User: I want to learn what makes a small binder better against this target, a dimethylsulfoniopropionate lyase family protein from an unclassified Pseudomonas.
Target: MTALTSKACATLADVRSFNHAVAAQLGTAQPLNWQRSAIDHCRERLETAMCAMAEDVRPRQPPTHLHALFKQALVDCLAANPALSPTIKALSPLLAHADWMKREAAPGADDHFVERHRHALLLGPDQPIACTSLLLGVAILEPQVTYPFHRHPPEEFYLVLSPGRWYQEGLGWWQPGCGGVVHNPPGVRHAMASQAEPLLALWGLLL
Starting binder, 68 residues: MTDDDFARAELKAARMIQLAPDEDASKYDGREIIDGKRPVGPVDMVMTRRNDDGSIARFAQVFIVELR
How does the starting design sit?

Advisor: Everything here, poses and binding effects alike, is computed by models and none of it is an experimental finding. In the modelled pose, the binder's helix 1 puts Asp3 in a salt bridge with target Arg151 and Phe6 against Arg151, His152, Pro153 and Gly187. On strand 1, Leu11 covers target Pro154 and Leu207. Strand 3 runs beside target residues 102 to 104, pairing backbone to backbone, while its Arg49 forms a salt bridge with target Asp99. On strand 4, Phe59 and Phe63 add greasy contacts.

User: Start with V43I + T48E + R49E + F63Q. Val43 has no steady contact. Thr48 pairs with target Lys102 through its backbone and lies on Glu104, Arg49 bridges to Asp99 with Arg60 nearby, and Phe63 covers His152, Pro153, Pro154 and Leu205. Is binding predicted to survive intact?

Advisor: No, it is predicted to weaken greatly, and the starting design stays the running best. The model finds no dependable placement for this variant, so there are no new contacts to read. One likely factor is charge: the new acids at 48 and 49 would sit near the target's own acids, Glu104 and Asp99.

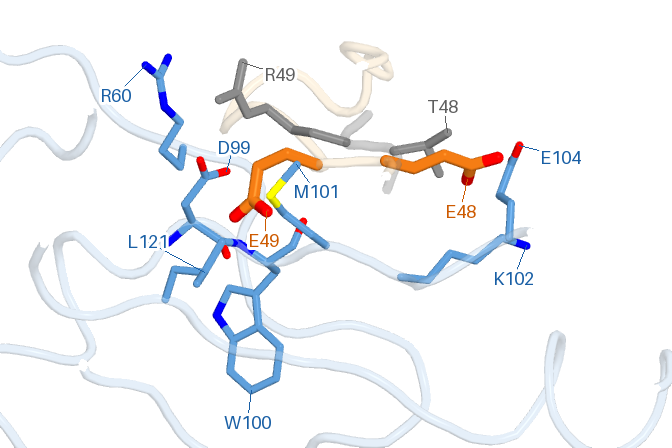
T48E and R49E near target Asp99, Lys102 and Glu104, laid onto the earlier pose, with old side chains gray, new ones orange and target residues blue. Throughout, dashed lines are the polar contacts of just the one model drawn; the text goes by what most predictions agree on, which may be fewer bonds.

User: quick q: does L11G + G36N + D44V + R50E make the binder bind better, by prediction? Leu11 covers target Pro154 and Leu207. Asp44, on strand 3, bridges to Arg103, also bonds to it through its backbone, and touches Ala106 and Pro107. Gly36 and Arg50 touch nothing steadily.

Advisor: No, predicted binding is worse, though not drastically so, and the change is dropped. Gly11 only grazes Pro153, Pro154 and Leu207, while Val44, Asn36 and Glu50 have no steady contact. Met45 does gain packing on Arg103. Glycine has no side chain to cover the greasy patch, which may be part of the loss.

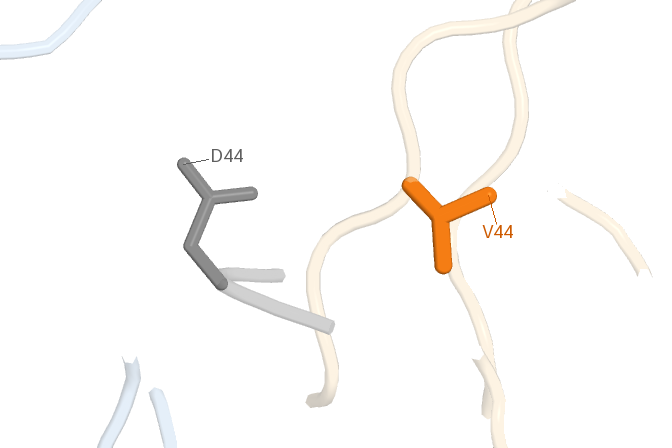
D44V, with the old binder laid onto the new pose and no target residue close enough to be drawn.

User: Does M47H + R49L + Q61I + V65K reduce the predicted affinity? Met47 packs on target Met101, Lys102 and His119, Arg49 bridges to Asp99, Gln61 just brushes Leu135, and Val65 sits on Pro153.

Advisor: Yes, predicted affinity drops a long way, so the starting design still leads. The model cannot settle how this variant docks. Leucine at 49 carries no charge to answer Asp99, which probably hurts, but the four changes can't be separated.

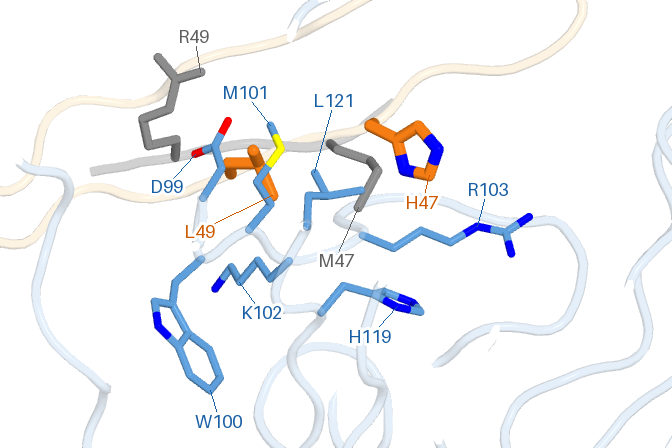
M47H and R49L near target Asp99, Met101, Lys102 and His119, laid onto the earlier pose.

User: Next is D3N + D44E + V46M + F59P. Asp3 bridges to target Arg151, Asp44 to Arg103, Val46 pairs with Glu104 backbone to backbone, and Phe59 lies on Met101. Does predicted binding survive intact?

Advisor: No, it is expected to be far weaker, and the change is not kept. Again no trustworthy pose emerges. Asparagine is neutral, so it cannot keep Asp3's salt bridge. That may contribute, alongside the loss of an aromatic ring at 59.

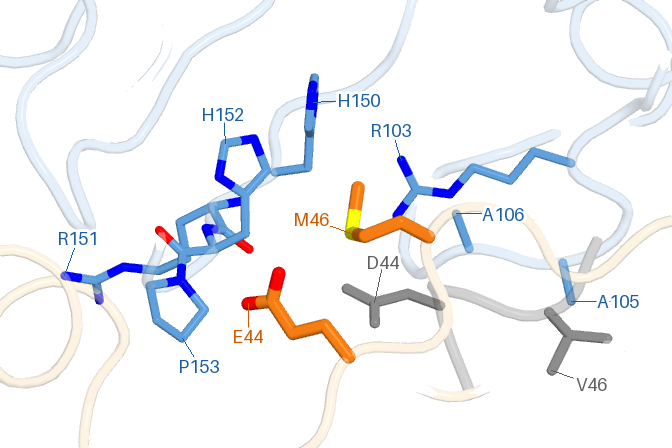
D44E and V46M near target Arg103, Ala105, Ala106 and Arg151, laid onto the earlier pose.

User: quick q: is D44I + V46R + M47Y predicted to make the binder bind better? These are three strand 3 neighbours: Asp44 on Arg103, Val46 pairing with Glu104, and Met47 on Met101, Lys102 and His119.

Advisor: No, it is predicted to bind much worse, and the running best stays put. This time there is a pose to read. Ile44 packs on Pro153 and Pro154, and Tyr47 on Met101, Arg103, His119 and Leu121. Arg46 only grazes Lys102 and Arg103. Those two are positive like Arg46 itself, so repulsion is a plausible cost.

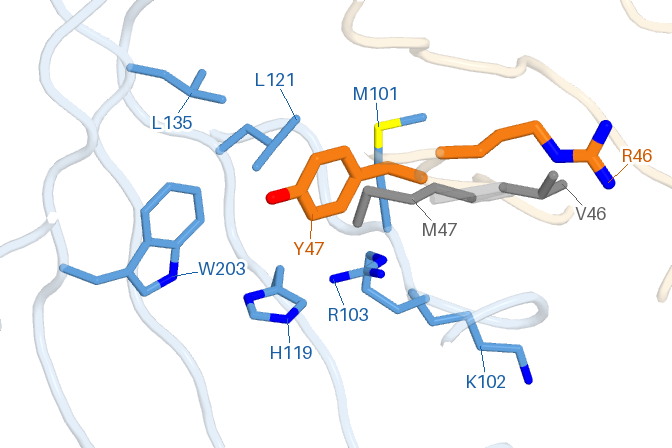
V46R and M47Y near target Met101, Lys102, Arg103 and His119.

User: Does A14M + I34V + P42W reduce the predicted affinity? Ala14, on strand 1, touches target Leu207. Ile34 and Pro42 touch nothing steadily.

Advisor: No, predicted affinity increases, and this becomes the running best. Met14 now reaches Pro125, Leu135 and Leu207. Trp42 packs on Arg151, His152 and Pro153, and its side chain hydrogen-bonds to the backbone of Arg151. Elsewhere, Ala25 touches Glu104 and Asp29 bridges to Arg103, while Phe63 loses His152 and Pro153. The larger side chains at 14 and 42 probably help by covering more of the target, though neither is tested alone.

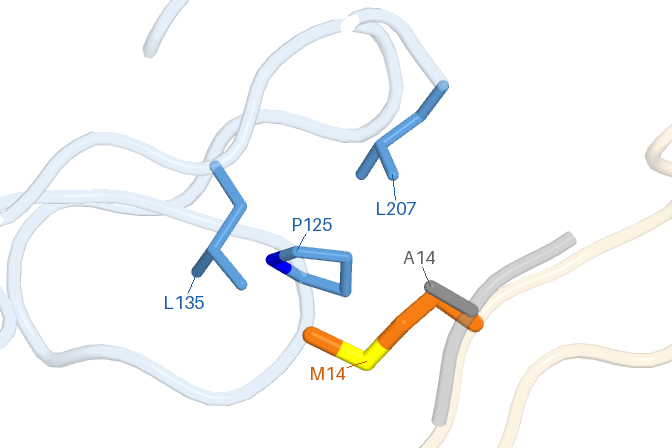
A14M near target Pro125, Leu135 and Leu207.

User: On that new best, take L11F + D29E + W42Y. Leu11 covers Pro154 and Leu207, Asp29 bridges to Arg103 and touches Ala105 and Pro107, and Trp42 holds Arg151, His152 and Pro153. Is binding predicted to survive intact?

Advisor: No, a large loss is predicted, and the running best is unchanged. Phe11 keeps both of leucine's contacts. Glu29 touches Ala105, Ala106 and Pro107 but loses the salt bridge, and Tyr42 only skims Arg151. Asp44's backbone bond to Arg103 goes too. Tyrosine is smaller than tryptophan, which may explain part of the lost cover.

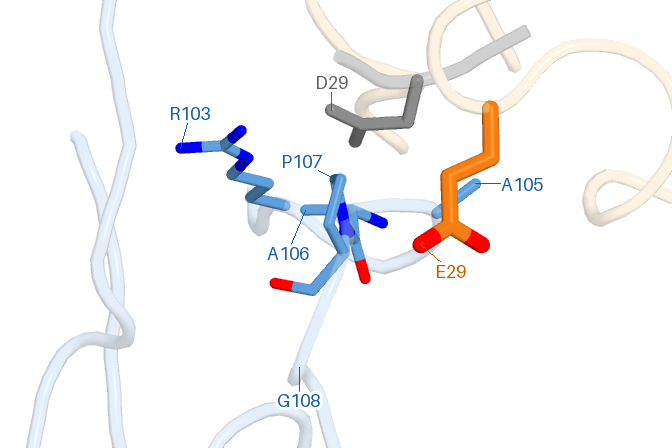
D29E near target Arg103, Ala105, Ala106 and Pro107.

User: quick q: does K12V + A25P + D44G + Q61L make the binder bind better, by prediction? Lys12 has no steady contact, Ala25 touches Glu104, Asp44 has its backbone bond to Arg103 and packs on His152, and Gln61 brushes Leu135 and Leu205.

Advisor: Yes, predicted binding goes up, and this is the new running best. Pro25 sits on Ala105, Gly44 keeps the backbone bond to Arg103, and Leu61 still brushes Leu135. Met16 and Met47 both gain Leu121, while Val46 loses its pairing with Glu104. The contacts don't clearly explain the gain. They do show that the bond at 44 needs no side chain.

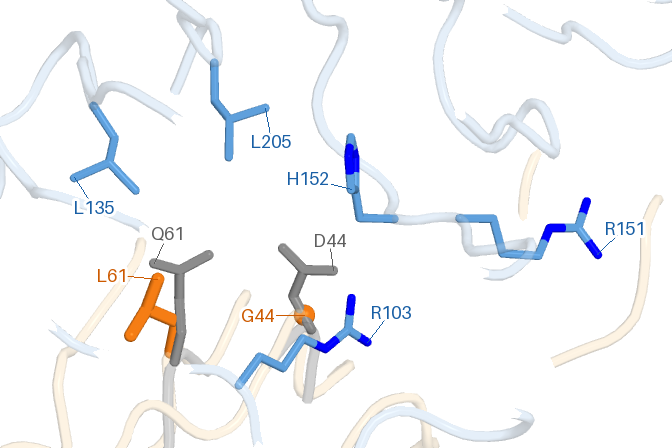
D44G and Q61L near target Arg103, Leu135, His152 and Leu205.

User: Does D3E + L11F + M14I + R49F reduce the predicted affinity? Asp3 now bridges to both Arg151 and Arg189, Leu11 covers Pro154 and Leu207, Met14 holds Pro125, Leu135 and Leu207, and Arg49 bridges to Asp99 and packs on Met101.

Advisor: Yes, it falls sharply in the prediction, so the change is discarded. Glu3 keeps both bridges and Phe11 both contacts. Ile14 loses Leu207, and Phe49 packs on Asp99 and Met101 without a salt bridge. Met16's backbone bond to Asp126 and Phe59's contact with Met101 also vanish. Phenylalanine has no charge to pair with Asp99, a likely weakness.

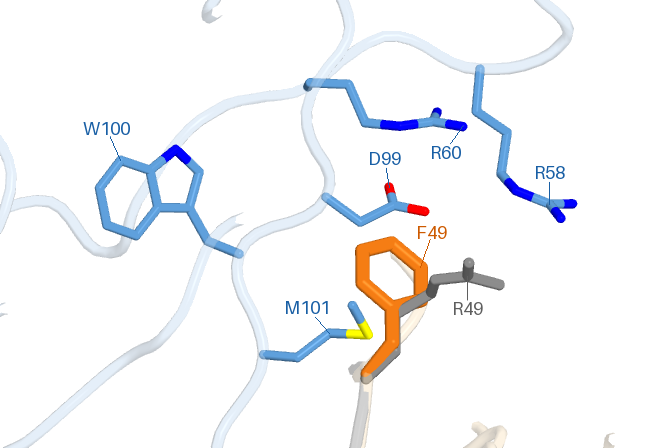
R49F near target Arg60, Asp99 and Met101.

User: What about R15N + P25T + S26Y + R49H? Arg15 grazes target Asp126, Pro25 packs on Ala105, Ser26 brushes Ala105, and Arg49 bridges to Asp99. Does predicted binding survive intact?

Advisor: No, it is predicted to weaken severely, and the running best stands. The model offers no pose worth reading. Histidine is usually mostly uncharged near neutral pH, so it may be a poorer partner for Asp99, but the other three changes could matter as much.

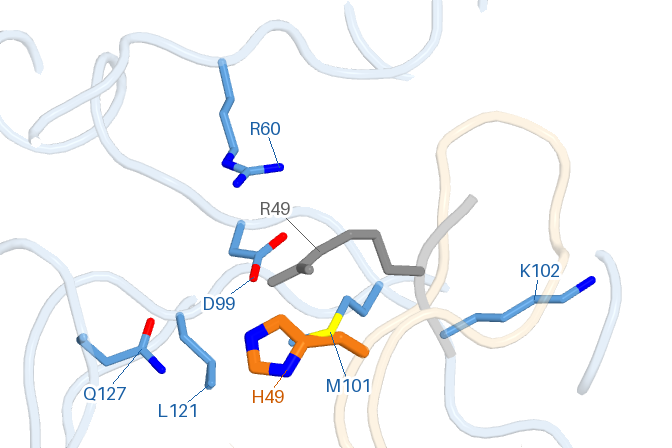
R49H near target Arg60, Asp99, Met101 and Gln127, laid onto the earlier pose.

User: quick q: is L11W + D29S + R58H predicted to improve binding? Leu11 covers Pro154 and Leu207, Asp29 bridges to Arg103 and touches Ala105, and Arg58, on strand 4, bridges to Glu104.

Advisor: No, predicted binding is much worse, and nothing is carried forward. Trp11 packs only on Pro153, Ser29 touches nothing steadily, and His58 grazes Glu104. Val46 regains its pairing with Glu104, but Trp42 loses its bond to Arg151's backbone. Two salt bridges are gone, and serine's lack of charge plausibly accounts for one of them.

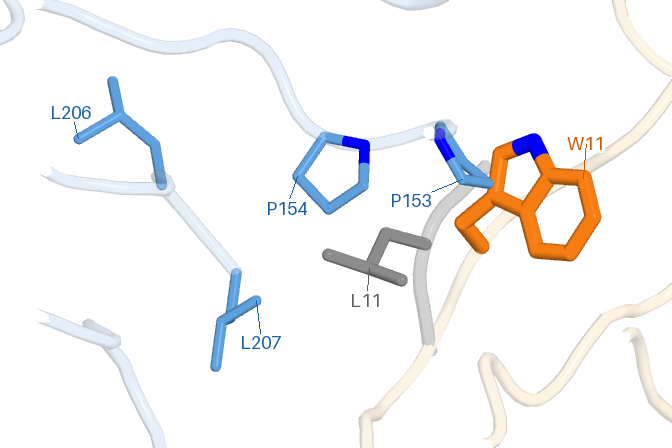
L11W near target Pro153, Pro154, Leu206 and Leu207.

User: Does L11Q + R49L + R58L reduce the predicted affinity? Leu11 sits on Pro154 and Leu207, Arg49 bridges to Asp99, and Arg58 to Glu104.

Advisor: Yes, by a wide margin in the prediction, and the running best holds. Gln11 barely meets Pro154, Leu49 packs on Asp99 and Met101, and Leu58 has no steady contact. Neutral leucines leave Asp99 and Glu104 without their positive partners, a probable part of the loss.

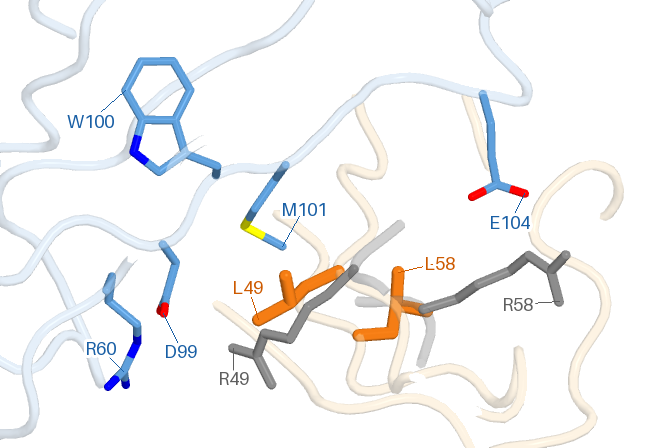
R49L and R58L near target Asp99, Met101 and Glu104.

User: Now L11E + M47L + R49K. Leu11 covers Pro154 and Leu207, Met47 packs on Met101, His119 and Leu121, and Arg49 bridges to Asp99 and touches Met101. Is binding predicted to survive intact?

Advisor: No, it is predicted to be far weaker, and the change is not adopted. Lys49 keeps the salt bridge and Met101, and Leu47 keeps its contacts and adds Arg103. Glu11 touches nothing steadily, though, and the whole pose shifts. Asp3 loses Arg151, while Arg50 gains a salt bridge with Glu104. A charged glutamate suits the greasy patch at Pro154 and Leu207 poorly, which may be one cause.

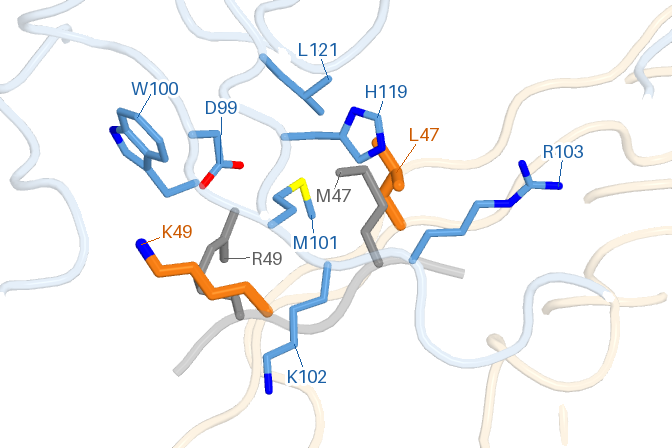
M47L and R49K near target Asp99, Met101, His119 and Leu121.

User: quick q: does M45V + M47A + F59A + F63L make the binder bind better, by prediction? Met45 packs on Arg103 and His119, Met47 on Met101, His119 and Leu121, Phe59 on Met101, and Phe63 on His152, Pro153, Pro154, Leu205 and Leu207.

Advisor: No, it is predicted to bind much worse, leaving the running best in place. No convincing docked arrangement comes out. All four replacements are smaller, so lost greasy cover is a reasonable guess, without saying which position matters most.

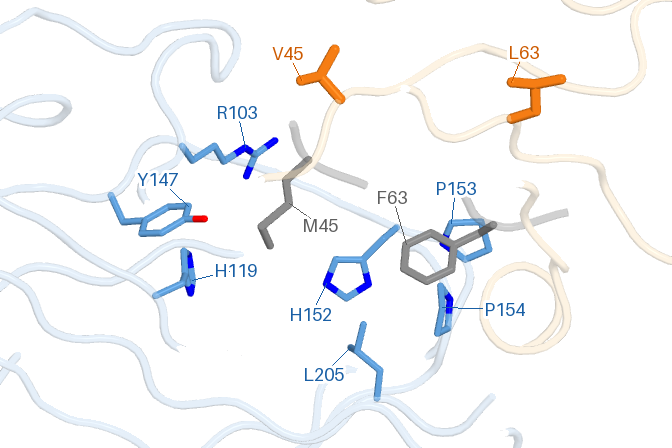
M45V and F63L near target Arg103, His119, Pro153 and Leu205, laid onto the earlier pose.

User: Does L11F + V46K + T48V reduce the predicted affinity? Leu11 is on Pro154 and Leu207, Val46 grazes Lys102, Arg103 and Glu104, and Thr48 pairs with Lys102 by backbone, hydrogen-bonds to Glu104 and packs on it.

Advisor: Yes, predicted affinity drops heavily, and the change is set aside. Phe11 adds Pro153, and Lys46 gains backbone pairing with Glu104. Val48 keeps the pairing with Lys102 and the packing, but not the hydrogen bond to Glu104, which valine's side chain cannot make. That may matter, as may the loss of Met16's contacts with Asp126.

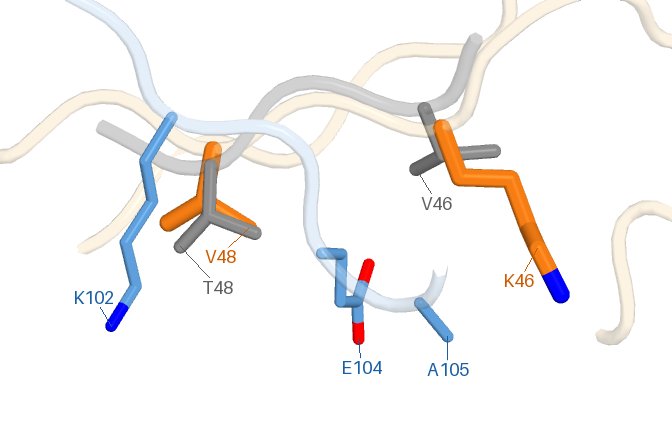
V46K and T48V near target Lys102, Glu104 and Ala105.

User: And D3L + M45L + F63D? Asp3 bridges to Arg151 and Arg189, Met45 packs on Arg103 and His119, and Phe63 fills the area around His152, Pro153, Pro154, Leu205 and Leu207. Does predicted binding survive intact?

Advisor: No, a steep weakening is predicted, and the running best remains. Leu3 packs on Arg151 without any salt bridge, Leu45 keeps only Arg103, and Asp63 just skims Pro153 and Pro154. A small, charged aspartate is probably a poor stand-in for phenylalanine among prolines and leucines.

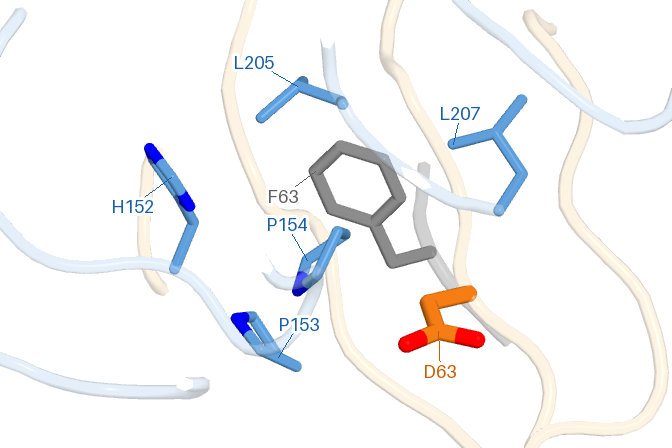
F63D near target His152, Pro153, Pro154, Leu205 and Leu207.

User: quick q: is M14R + P25Y + G30E predicted to make the binder bind better? Met14 packs on Pro125, Leu135 and Leu207, Pro25 on Ala105, and Gly30, on strand 2, grazes Arg103 and Pro107.

Advisor: No, predicted binding is far worse, and the change goes no further. Yet new contacts abound. Arg14 bonds to the backbone of Thr132 and keeps Leu207, Tyr25 bonds to Glu104, and Glu30 bridges to Arg103. Met14's cover of Pro125 and Leu135 is lost, as is Met47's hold on His119. Placing a charge at greasy position 14 may cost more than the polar contacts return, but the contacts alone don't settle it.

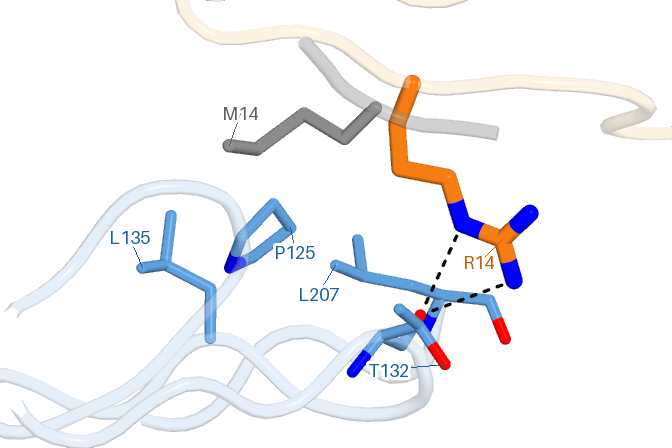
M14R near target Pro125, Thr132, Leu135 and Leu207.

User: Does G30F + W42E + M47Y + T48Y reduce the predicted affinity? Gly30 grazes Arg103 and Pro107, Trp42 packs on His152 and Pro153 and bonds to Arg151's backbone, Met47 covers Met101, His119 and Leu121, and Thr48 pairs with Lys102 and bonds to Glu104.

Advisor: Yes, predicted affinity falls very far, and the running best is kept. The model gives no reliable pose. Glutamate lacks tryptophan's broad aromatic surface, a likely loss at 42, though three other changes are mixed in.

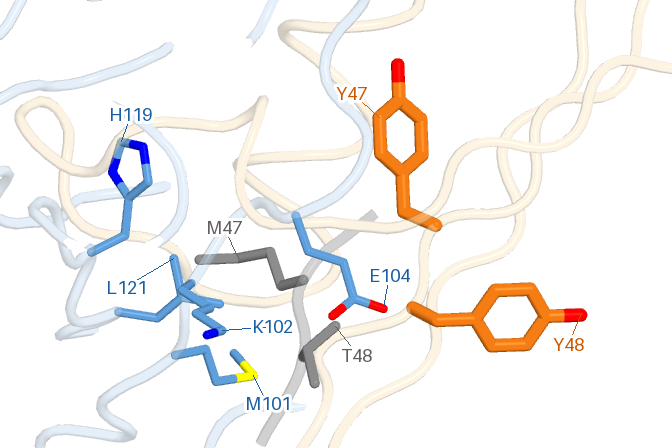
M47Y and T48Y near target Met101, Lys102, Glu104 and His119, laid onto the earlier pose.

User: So which design is the overall best?

Advisor: The one carrying K12V + A14M + A25P + I34V + P42W + D44G + Q61L. It is predicted to bind far better than the starting design, with a confidently modelled interface.
Final binder: MTDDDFARAELVAMRMIQLAPDEDPSKYDGREIVDGKRPVGWVGMVMTRRNDDGSIARFALVFIVELR

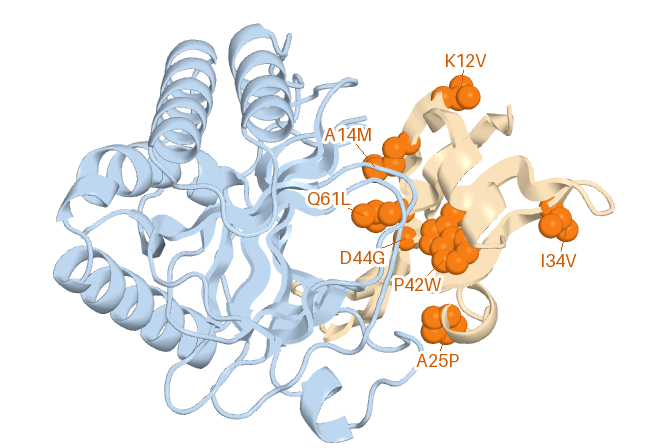
The whole final complex, target pale blue and binder pale orange, with side chains that differ from the start as orange spheres.

User: What does this target want from a binder?

Advisor: The predictions favor greasy cover ringed by well-matched charges. For the patch around target Pro153, Pro154 and Leu207, they favor leucine at 11, phenylalanine at 63 and tryptophan at 42. Glycine, glutamine, glutamate, phenylalanine and tryptophan at 11 all appear in weaker designs, even when phenylalanine keeps the contacts. Methionine at 14 and 47 suits the neighbouring greasy surfaces, and phenylalanine at 59 covers Met101.

For charge, they favor arginine at 49 facing Asp99, arginine at 58 facing Glu104, and aspartate at 3 and 29 facing target arginines. Keeping the charge isn't sufficient: lysine at 49 and glutamate at 3 or 29 hold the right sign, yet sit in designs predicted to be much weaker. Along strand 3, threonine at 48 both pairs with Lys102 and bonds to Glu104, while glycine is accepted at 44, where the backbone does the work.

What to avoid is acid facing Asp99 or Glu104, charge in the greasy patches, and trading a large greasy side chain for a small one. Nor should new contacts be taken as proof of progress, since some variants gain several and are still predicted to bind far worse. Every change was made in company, so these are leanings about positions, not isolated effects.